Shaping a nanobody against a NifU domain

A cysteine in a loop is the most distinctive residue of this site, which lies on a Burkholderiaceae protein containing the NifU C-terminal domain of the NIF FeS cluster assembly system. The binder is a nanobody, and both chains are numbered sequentially. All structures and binding effects here are computed, not measured.

Target: MSAQLDDFRRALTPTREGLEAAGFDFEVSEVEGRMKLKVIAGAGACEDCLVPKSLFRDMAVAEIREAGLPERDFDIVYPVDGRRS

Starting nanobody: QVQLQESGGGLVQAGGSLRLSCAASGRTDSIFFMGWFRQAPGKEREFVATVLWSSGSTVYADFVKGRFTLSRDNAKNMVYLQMNSLKPEDTAVYYCGADERFINPYESGHYDYWGQGTQVTVSS

This is the structural model for those sequences.
């Protein structure tokens, strides 16, 4: 059985808490079979303060591995990327 | 709280090497980035290198050009900055910083904790 989306959400708690401390919300969803890690700007959030996506990916991969979950492809979406979707 | 203690600074001739160490103690489980900044007299504190603690991924300022290598020791809560091919312009106080927010690691204002600094002096 594949791991449930909630297991990935739980594994990514440190990332979510770190983003919330900086004024962002963080959502994990599945779109067309691909996991999507979405950062949402809260009121007053400094969008220019976000880490480069490559560092975000490294953090997420490390947290998923530490939780013992299977590796899984995912997309990272920042607030400035909203025009793409 | 997190406490940071630097060591390894000193006087070295141009072309020489030094290894800086930074020990973290206290509640270190909330740190996202831990790394090095430097400040020369009359200048702003300047980003040198940082590591994303969970993954070991490292980021370097452009001026490093492969001369410095940052590494970590998770078991000891240590980071090390190996500084090779040192130049007189590397002369500065080197500060270890750590942050608890997952935001870009290039700005000194984004770091919540600092050590007292260690002097590096490179003679020509």
């Amino acid at each position: 059985m594949s791991a449930q989306l909630d297991d990935f959400r739980r594994a990514l708690t440190p990332t979510r808490e770190g983003l919330e401390a900086a004024g962002f919300d963080f959502e994990v969803s599945e779109v067309e079979g691909r996991m999507k890690l979405k950062v949402i700007a809260g009121a007053g959030a400094c969008e220019d303060c976000l880490v480069p996506k490559s560092l975000f990916r490294d953090m997420a991969v490390a947290e998923i591995r530490e939780a013992g979950l299977p590796e899984r492809d995912f997309d990272i979406v920042y607030p400035v990327d909203g025009r793409r979707s | 709280q997190v406490q940071l203690q630097e060591s390894g600074g000193g006087l070295v001739q141009a072309g020489g090497s030094l290894r800086l160490s930074c020990a973290a103690s206290g509640r270190t489980d909330s740190i996202f980035f831990m790394g090095w900044f430097r400040q020369a007299p009359g200048k702003e504190r300047e980003f040198v290198a940082t590591v994303l603690w969970s993954s070991g991924s490292t980021v370097y300022a452009d001026f490093v050009k492969g001369r410095f290598t940052l590494s970590r020791d998770n078991a000891k809560n240590m980071v090390y900055l190996q500084m090779n091919s040192l130049k007189p312009e590397d002369t500065a106080v080197y500060y270890c910083g750590a942050d608890e927010r997952f935001i870009n690691p290039y700005e000194s204002g984004h770091y919540d904790y600092w050590g007292q600094g260690t002097q590096v002096t490179v003679s020509s």

The cysteine is the target's C49, followed by loop residues L50, V51 and P52. Nearby, one helical stretch presents P14, T15, G18, L19, A21 and A22, and another presents L55, F56, D58, M59, A62, E63 and E66. Every swap is in the binder, and each variant is built on and compared with the running best, initially the starting nanobody.

Does the F102P, E107Y variant gain or lose affinity? Prediction: it loses affinity, and has no reliable pose. The binder's F102, in CDR3, normally nestles among the target's T15, G18, L19, V51, F56 and M59, while E107 makes no lasting contact. Proline probably cannot fill that largely nonpolar pocket, though the swaps are not separated.

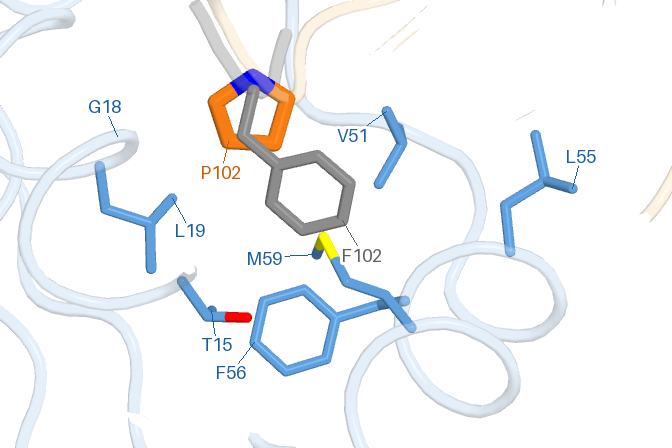
F102P beside the target's T15, G18, L19, V51, F56 and M59, with the old side chain gray, the new one orange and target residues blue. In every panel, a dashed line is a polar contact in that particular model; the text follows the consensus of the predictions, so the two can differ.

How is binding affected by N104I? Prediction: negatively. Both residues at this CDR3 position touch the target's C49 and hydrogen-bond to it backbone to backbone, and isoleucine also reaches the target's L50. The contacts do not explain the loss; perhaps a branched, nonpolar side chain suits this loop less well.

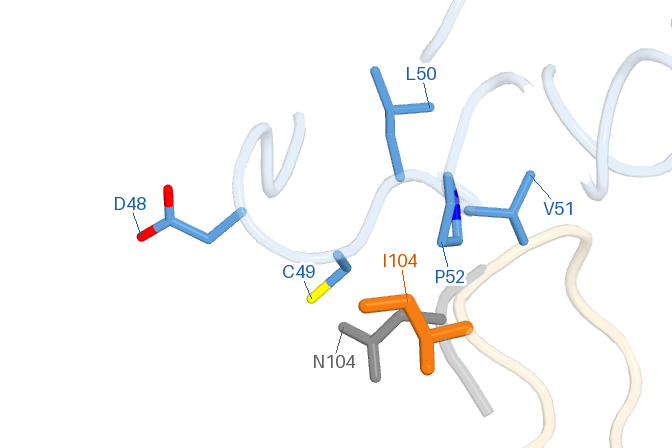
N104I with the target's D48, C49, L50, V51 and P52.

Is the F33L, F102M, Y106N variant a stronger binder? Prediction: no, it is weaker, with an uncertain pose. Three aromatic rings go at once: CDR1's F33 from the target's V51 and L55, F102 from its pocket, and CDR3's Y106 from the target's P52. Lost nonpolar surface is a plausible cause, but no one swap can be blamed.

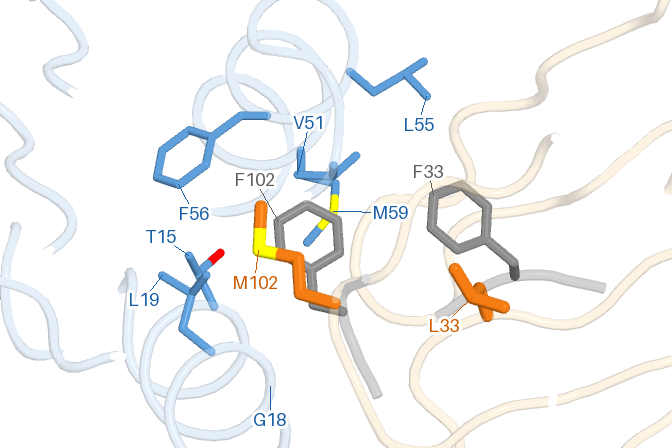
F102M and F33L with the target's T15, G18, L19, V51, L55, F56 and M59.

Does the F32I, Y106W variant gain or lose affinity? Prediction: it gains a great deal. In CDR1, I32 keeps the target's M59 but gives up G18, while W106 lies on the target's P52 as tyrosine did. The binder's L52 takes over from its V59 and P105 against the target's L55, and its I103 reaches the target's A22. Tryptophan's broader ring may cover proline better, or isoleucine may let the loops settle. Both swaps enter the running best.

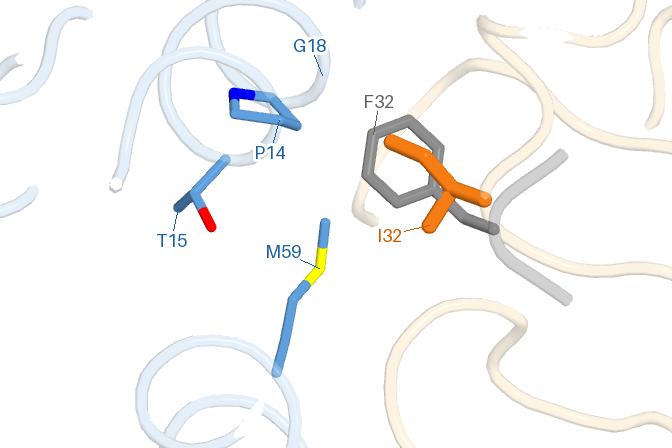
F32I with the target's P14, T15, G18 and M59.

How is binding affected by L52G and H110F? Prediction: very negatively. The binder's L52, in CDR2, rests on the target's L55 and M59, whereas glycine only grazes M59. In CDR3, F110 meets the target's C49 as histidine did. Contacts shift nearby, including a new hydrogen bond from the binder's S54 to the target's E63, but apparently do not compensate. The gap left by leucine is the likelier cause.

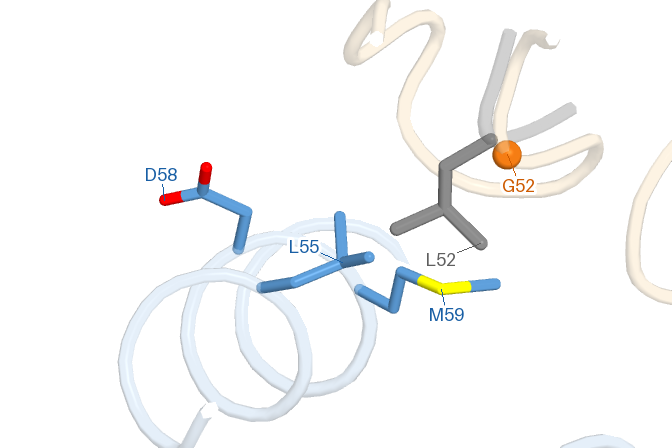
L52G with the target's L55, D58 and M59.

Is the E100N, W106F variant a stronger binder? Prediction: no, it is much weaker. The binder's E100 only brushes the target's G18 and A21, and asparagine makes no lasting contact. F106 still meets the target's P52, but the binder's I103 leaves the target's A22. Either the smaller ring or the lost charge could matter.

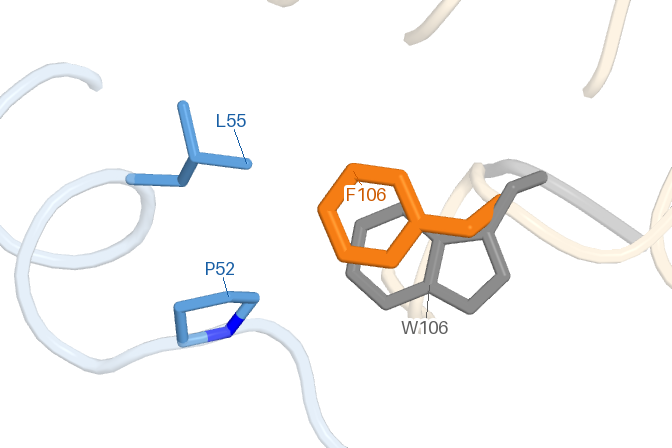
W106F with the target's P52 and L55.

Does the I32S, S54F, I103M variant gain or lose affinity? Prediction: it loses heavily. S32 lets go of the target's M59. In CDR2, F54 spreads over the target's M59, A62, E63 and E66, and in CDR3, M103 adds the target's F24 and L50 to A22 and C49. Yet the binder's F102 loses a backbone hydrogen bond to the target's G18, and its L52 leaves the target's L55. The wider contact may come at the cost of the central fit.

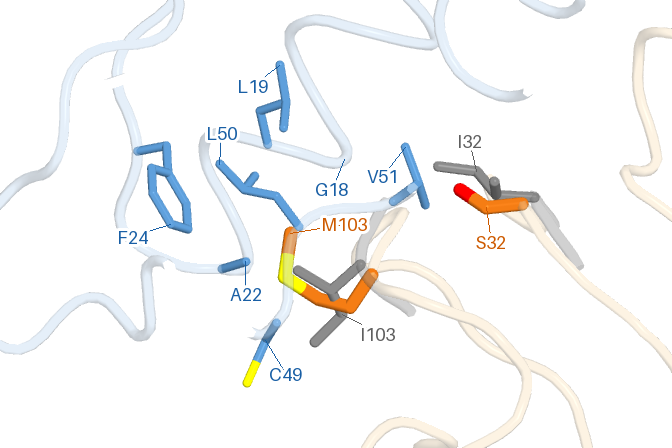
I103M and I32S with the target's G18, L19, A22, F24, C49, L50 and V51.

How is binding affected by F102Y and N104R? Prediction: very negatively, and no dependable pose emerges. Tyrosine brings a hydroxyl to the residue filling the nonpolar pocket, and arginine puts a long, charged side chain where the binder's backbone pairs with the target's C49. Either could disturb CDR3.

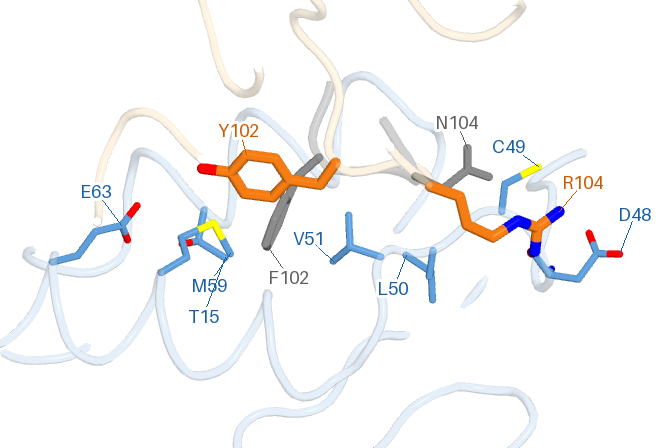
F102Y and N104R with the target's T15, D48, C49, L50, V51, M59 and E63.

Is the P105D variant a stronger binder? Prediction: no, it binds about as well. This CDR3 proline only skims the target's V51, and aspartate holds no contact. The binder's W106 moves from the target's P52 to V51, and its H110 leaves the target's C49, suggesting some play at this edge. The running best keeps proline.

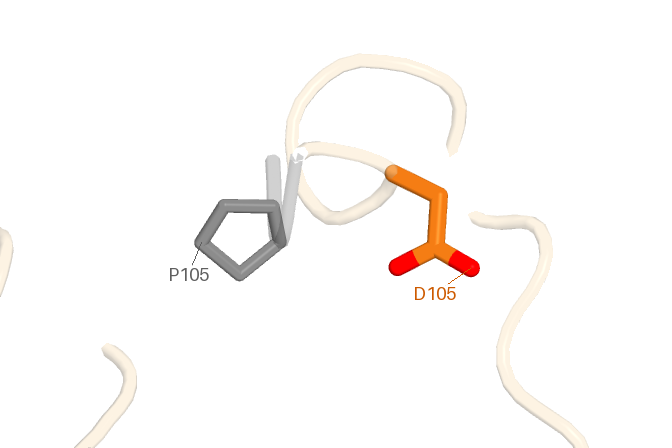
P105D, with the old binder laid onto the new pose and no target residue close enough to draw.

Does the S54R variant gain or lose affinity? Prediction: it gains affinity. Serine hardly reaches the target's M59 and A62. Arginine lies along the target's P14, M59 and E63 and forms a salt bridge with E66, although the binder's I32 slips off M59. A long side chain with a positive tip appears to suit a nonpolar patch bordered by glutamates. R54 joins the running best.

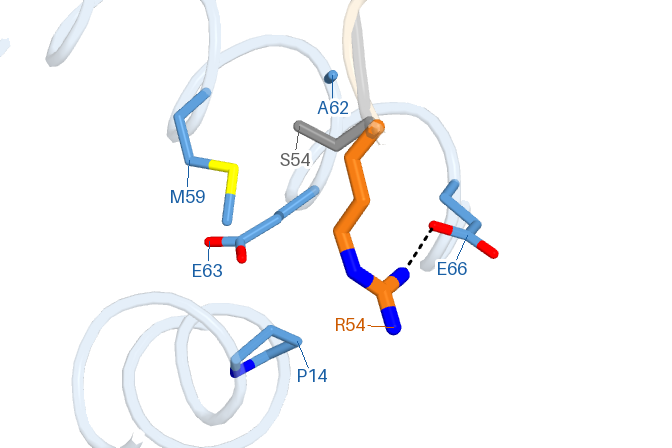
S54R with the target's P14, M59, A62, E63 and E66.

How is binding affected by E100D and E107R? Prediction: it isn't, really. D100 brushes the target's G18 and A21 as glutamate did, and position 107 stays clear of the target with either charge, which probably explains the tolerance. Neither swap is adopted here.

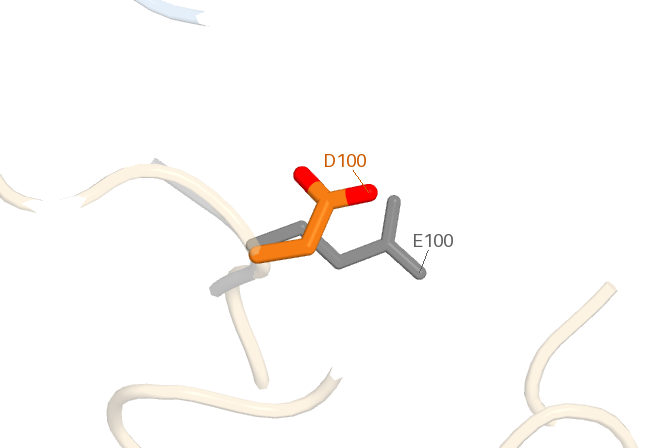
E100D, with no target residue near enough to show.

Is the S108A variant a stronger binder? Prediction: no, it binds about as well. Neither residue at this CDR3 position keeps a hold on the target, so the hydroxyl seems dispensable. The running best is unchanged.

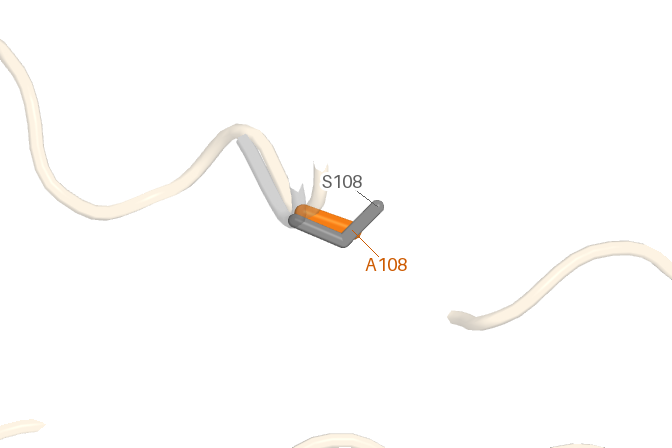
S108A, with no target residue in drawing range.

Does the S55A, F102Y, I103R variant gain or lose affinity? Prediction: it loses a great deal. In CDR2, A55 still touches the target's D58, and R103 keeps the target's A22 and C49. Y102 meets the same pocket residues as phenylalanine but lacks the backbone hydrogen bond to the target's G18. A hydroxyl and a charge may be costly against these nonpolar surfaces, though neither is tested alone.

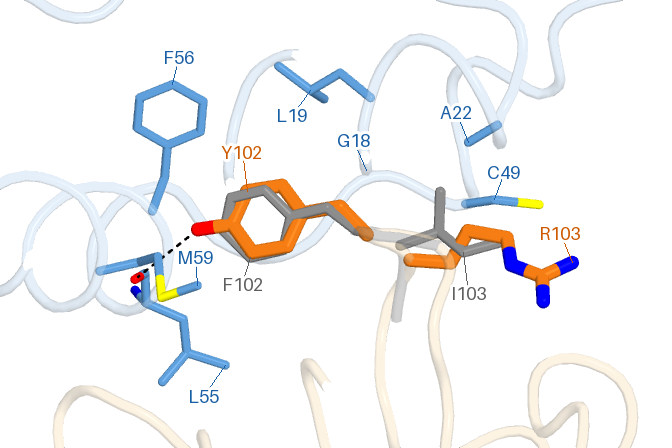
F102Y and I103R with the target's G18, L19, A22, C49, L55, F56 and M59.

How is binding affected by E100D alone? Prediction: hardly at all. The shorter side chain keeps the negative charge and the same faint touch on the target's G18 and A21. The running best stays as it is.

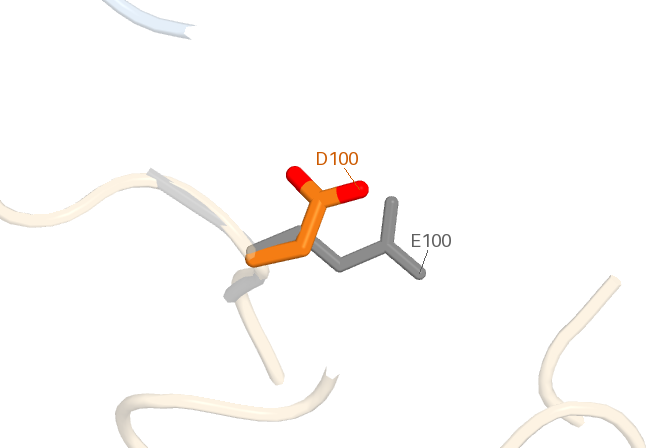
E100D, with no target residue close enough to draw.

Is the R54F, S55N, N104G variant a stronger binder? Prediction: no, it is far weaker, and its placement is doubtful. Phenylalanine cannot make R54's salt bridge to the target's E66, asparagine adds bulk beside the target's D58, and glycine may loosen the backbone that bonds to the target's C49. Their separate effects are unknown.

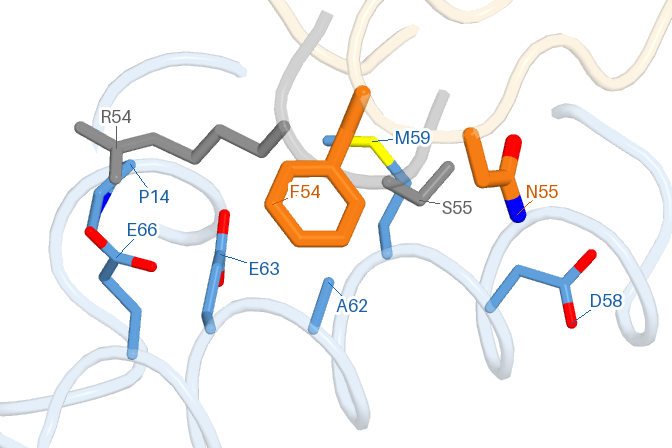
R54F and S55N with the target's P14, D58, M59, A62, E63 and E66.

Does the D99L, E100D, S108A variant gain or lose affinity? Prediction: it gains affinity. Positions 99 and 108 make no lasting target contact before or after, and D100 remains marginal. The binder's L52 picks up the target's D58, while its I103 leaves the target's A22. These contacts explain little. E100D and S108A are each neutral alone, which hints that leucine helps shape CDR3, but D99L is never tested alone. All three enter the running best.

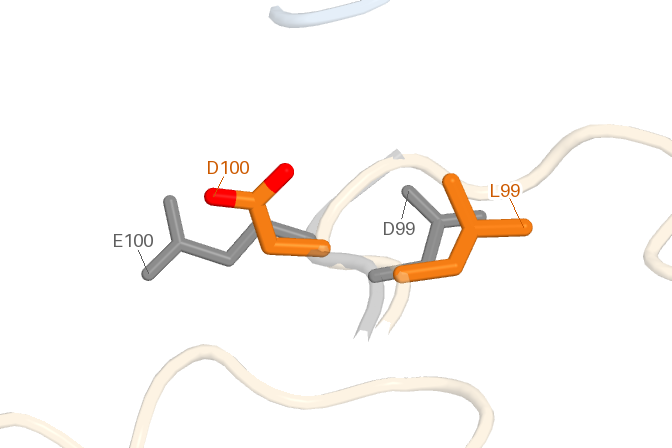
E100D and D99L, with no target residue near enough to show.

How is binding affected by S57V, V59F and H110E? Prediction: very negatively, with no trustworthy pose. In CDR2, valine lacks the hydroxyl with which S57 can hydrogen-bond to the target's D58, and phenylalanine may crowd the target's L55, where the binder's V59 rests. E110 brings a negative charge to a position that touches the target's C49, next to D48. Any of these could contribute.

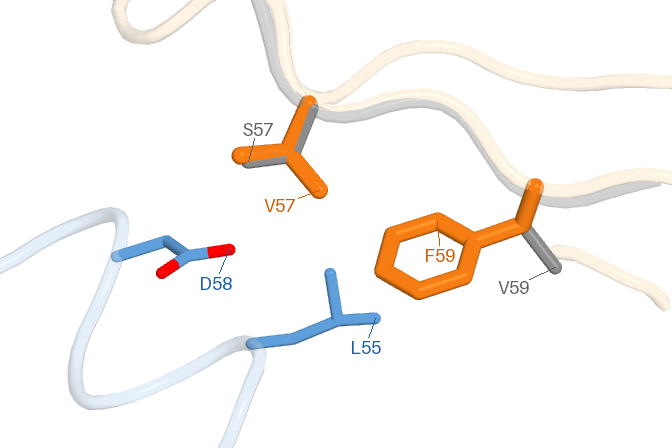
S57V and V59F with the target's L55 and D58, the variant laid onto the earlier design's pose.

Is the R54F, W106Y, H110Y variant a stronger binder? Prediction: no, it is weaker. F54 covers the same target residues as arginine, plus A62, but has no salt bridge to E66. Y106 stays on the target's P52 and Y110 on its C49, while the binder's N104 loses one hydrogen bond to C49. The missing charge and the smaller ring at 106 are both plausible causes.

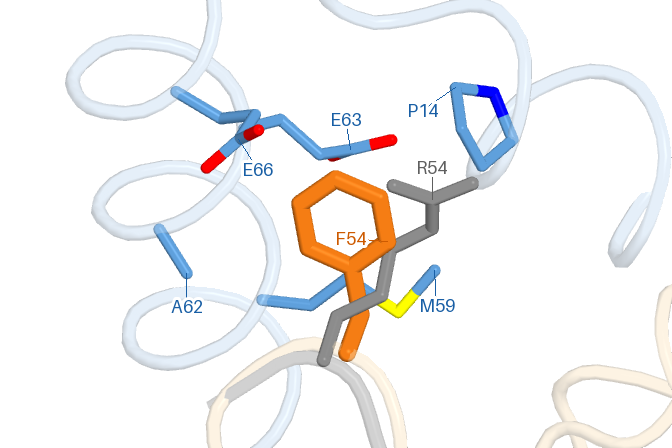
R54F with the target's P14, M59, A62, E63 and E66.

The best design overall carries F32I, S54R, D99L, E100D, Y106W and S108A. It is predicted to bind far better than the start, with a confidently modelled interface.

Final nanobody: QVQLQESGGGLVQAGGSLRLSCAASGRTDSIIFMGWFRQAPGKEREFVATVLWRSGSTVYADFVKGRFTLSRDNAKNMVYLQMNSLKPEDTAVYYCGALDRFINPWEAGHYDYWGQGTQVTVSS

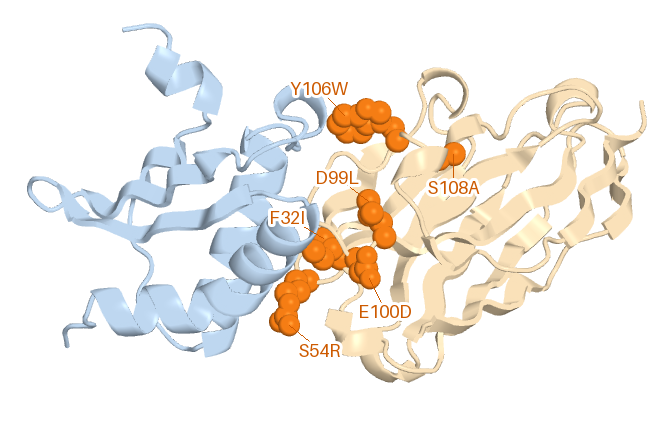
The whole final complex, with the target pale blue, the binder pale orange and side chains that differ from the start as orange spheres.

For this target, the predictions favor a nonpolar center with well-matched polar contacts around it. The binder's F102 fills the pocket between the target's G18, L19, V51, F56 and M59, and every variant replacing it fares worse, though always with other swaps present. The binder's F33, L52 and V59 supply nonpolar cover for the target's L55, and its I103 and W106 lie on the target's C49 and P52. Around these, the predictions favor asparagine at binder position 104, bonded to the target's C49 backbone, serine at 57 for the target's D58, and arginine at 54 for the target's E66. Arginine is the one gain traced to a single swap.

Binder positions 105, 107 and 108 tolerate the changes tried, and 100 accepts either acidic residue. The predictions argue against isoleucine at 104 and, less directly, against polar groups at 102 or 103, glycine at 52, phenylalanine at 54 and smaller rings at 106. Touching more of the target does not by itself improve predicted binding.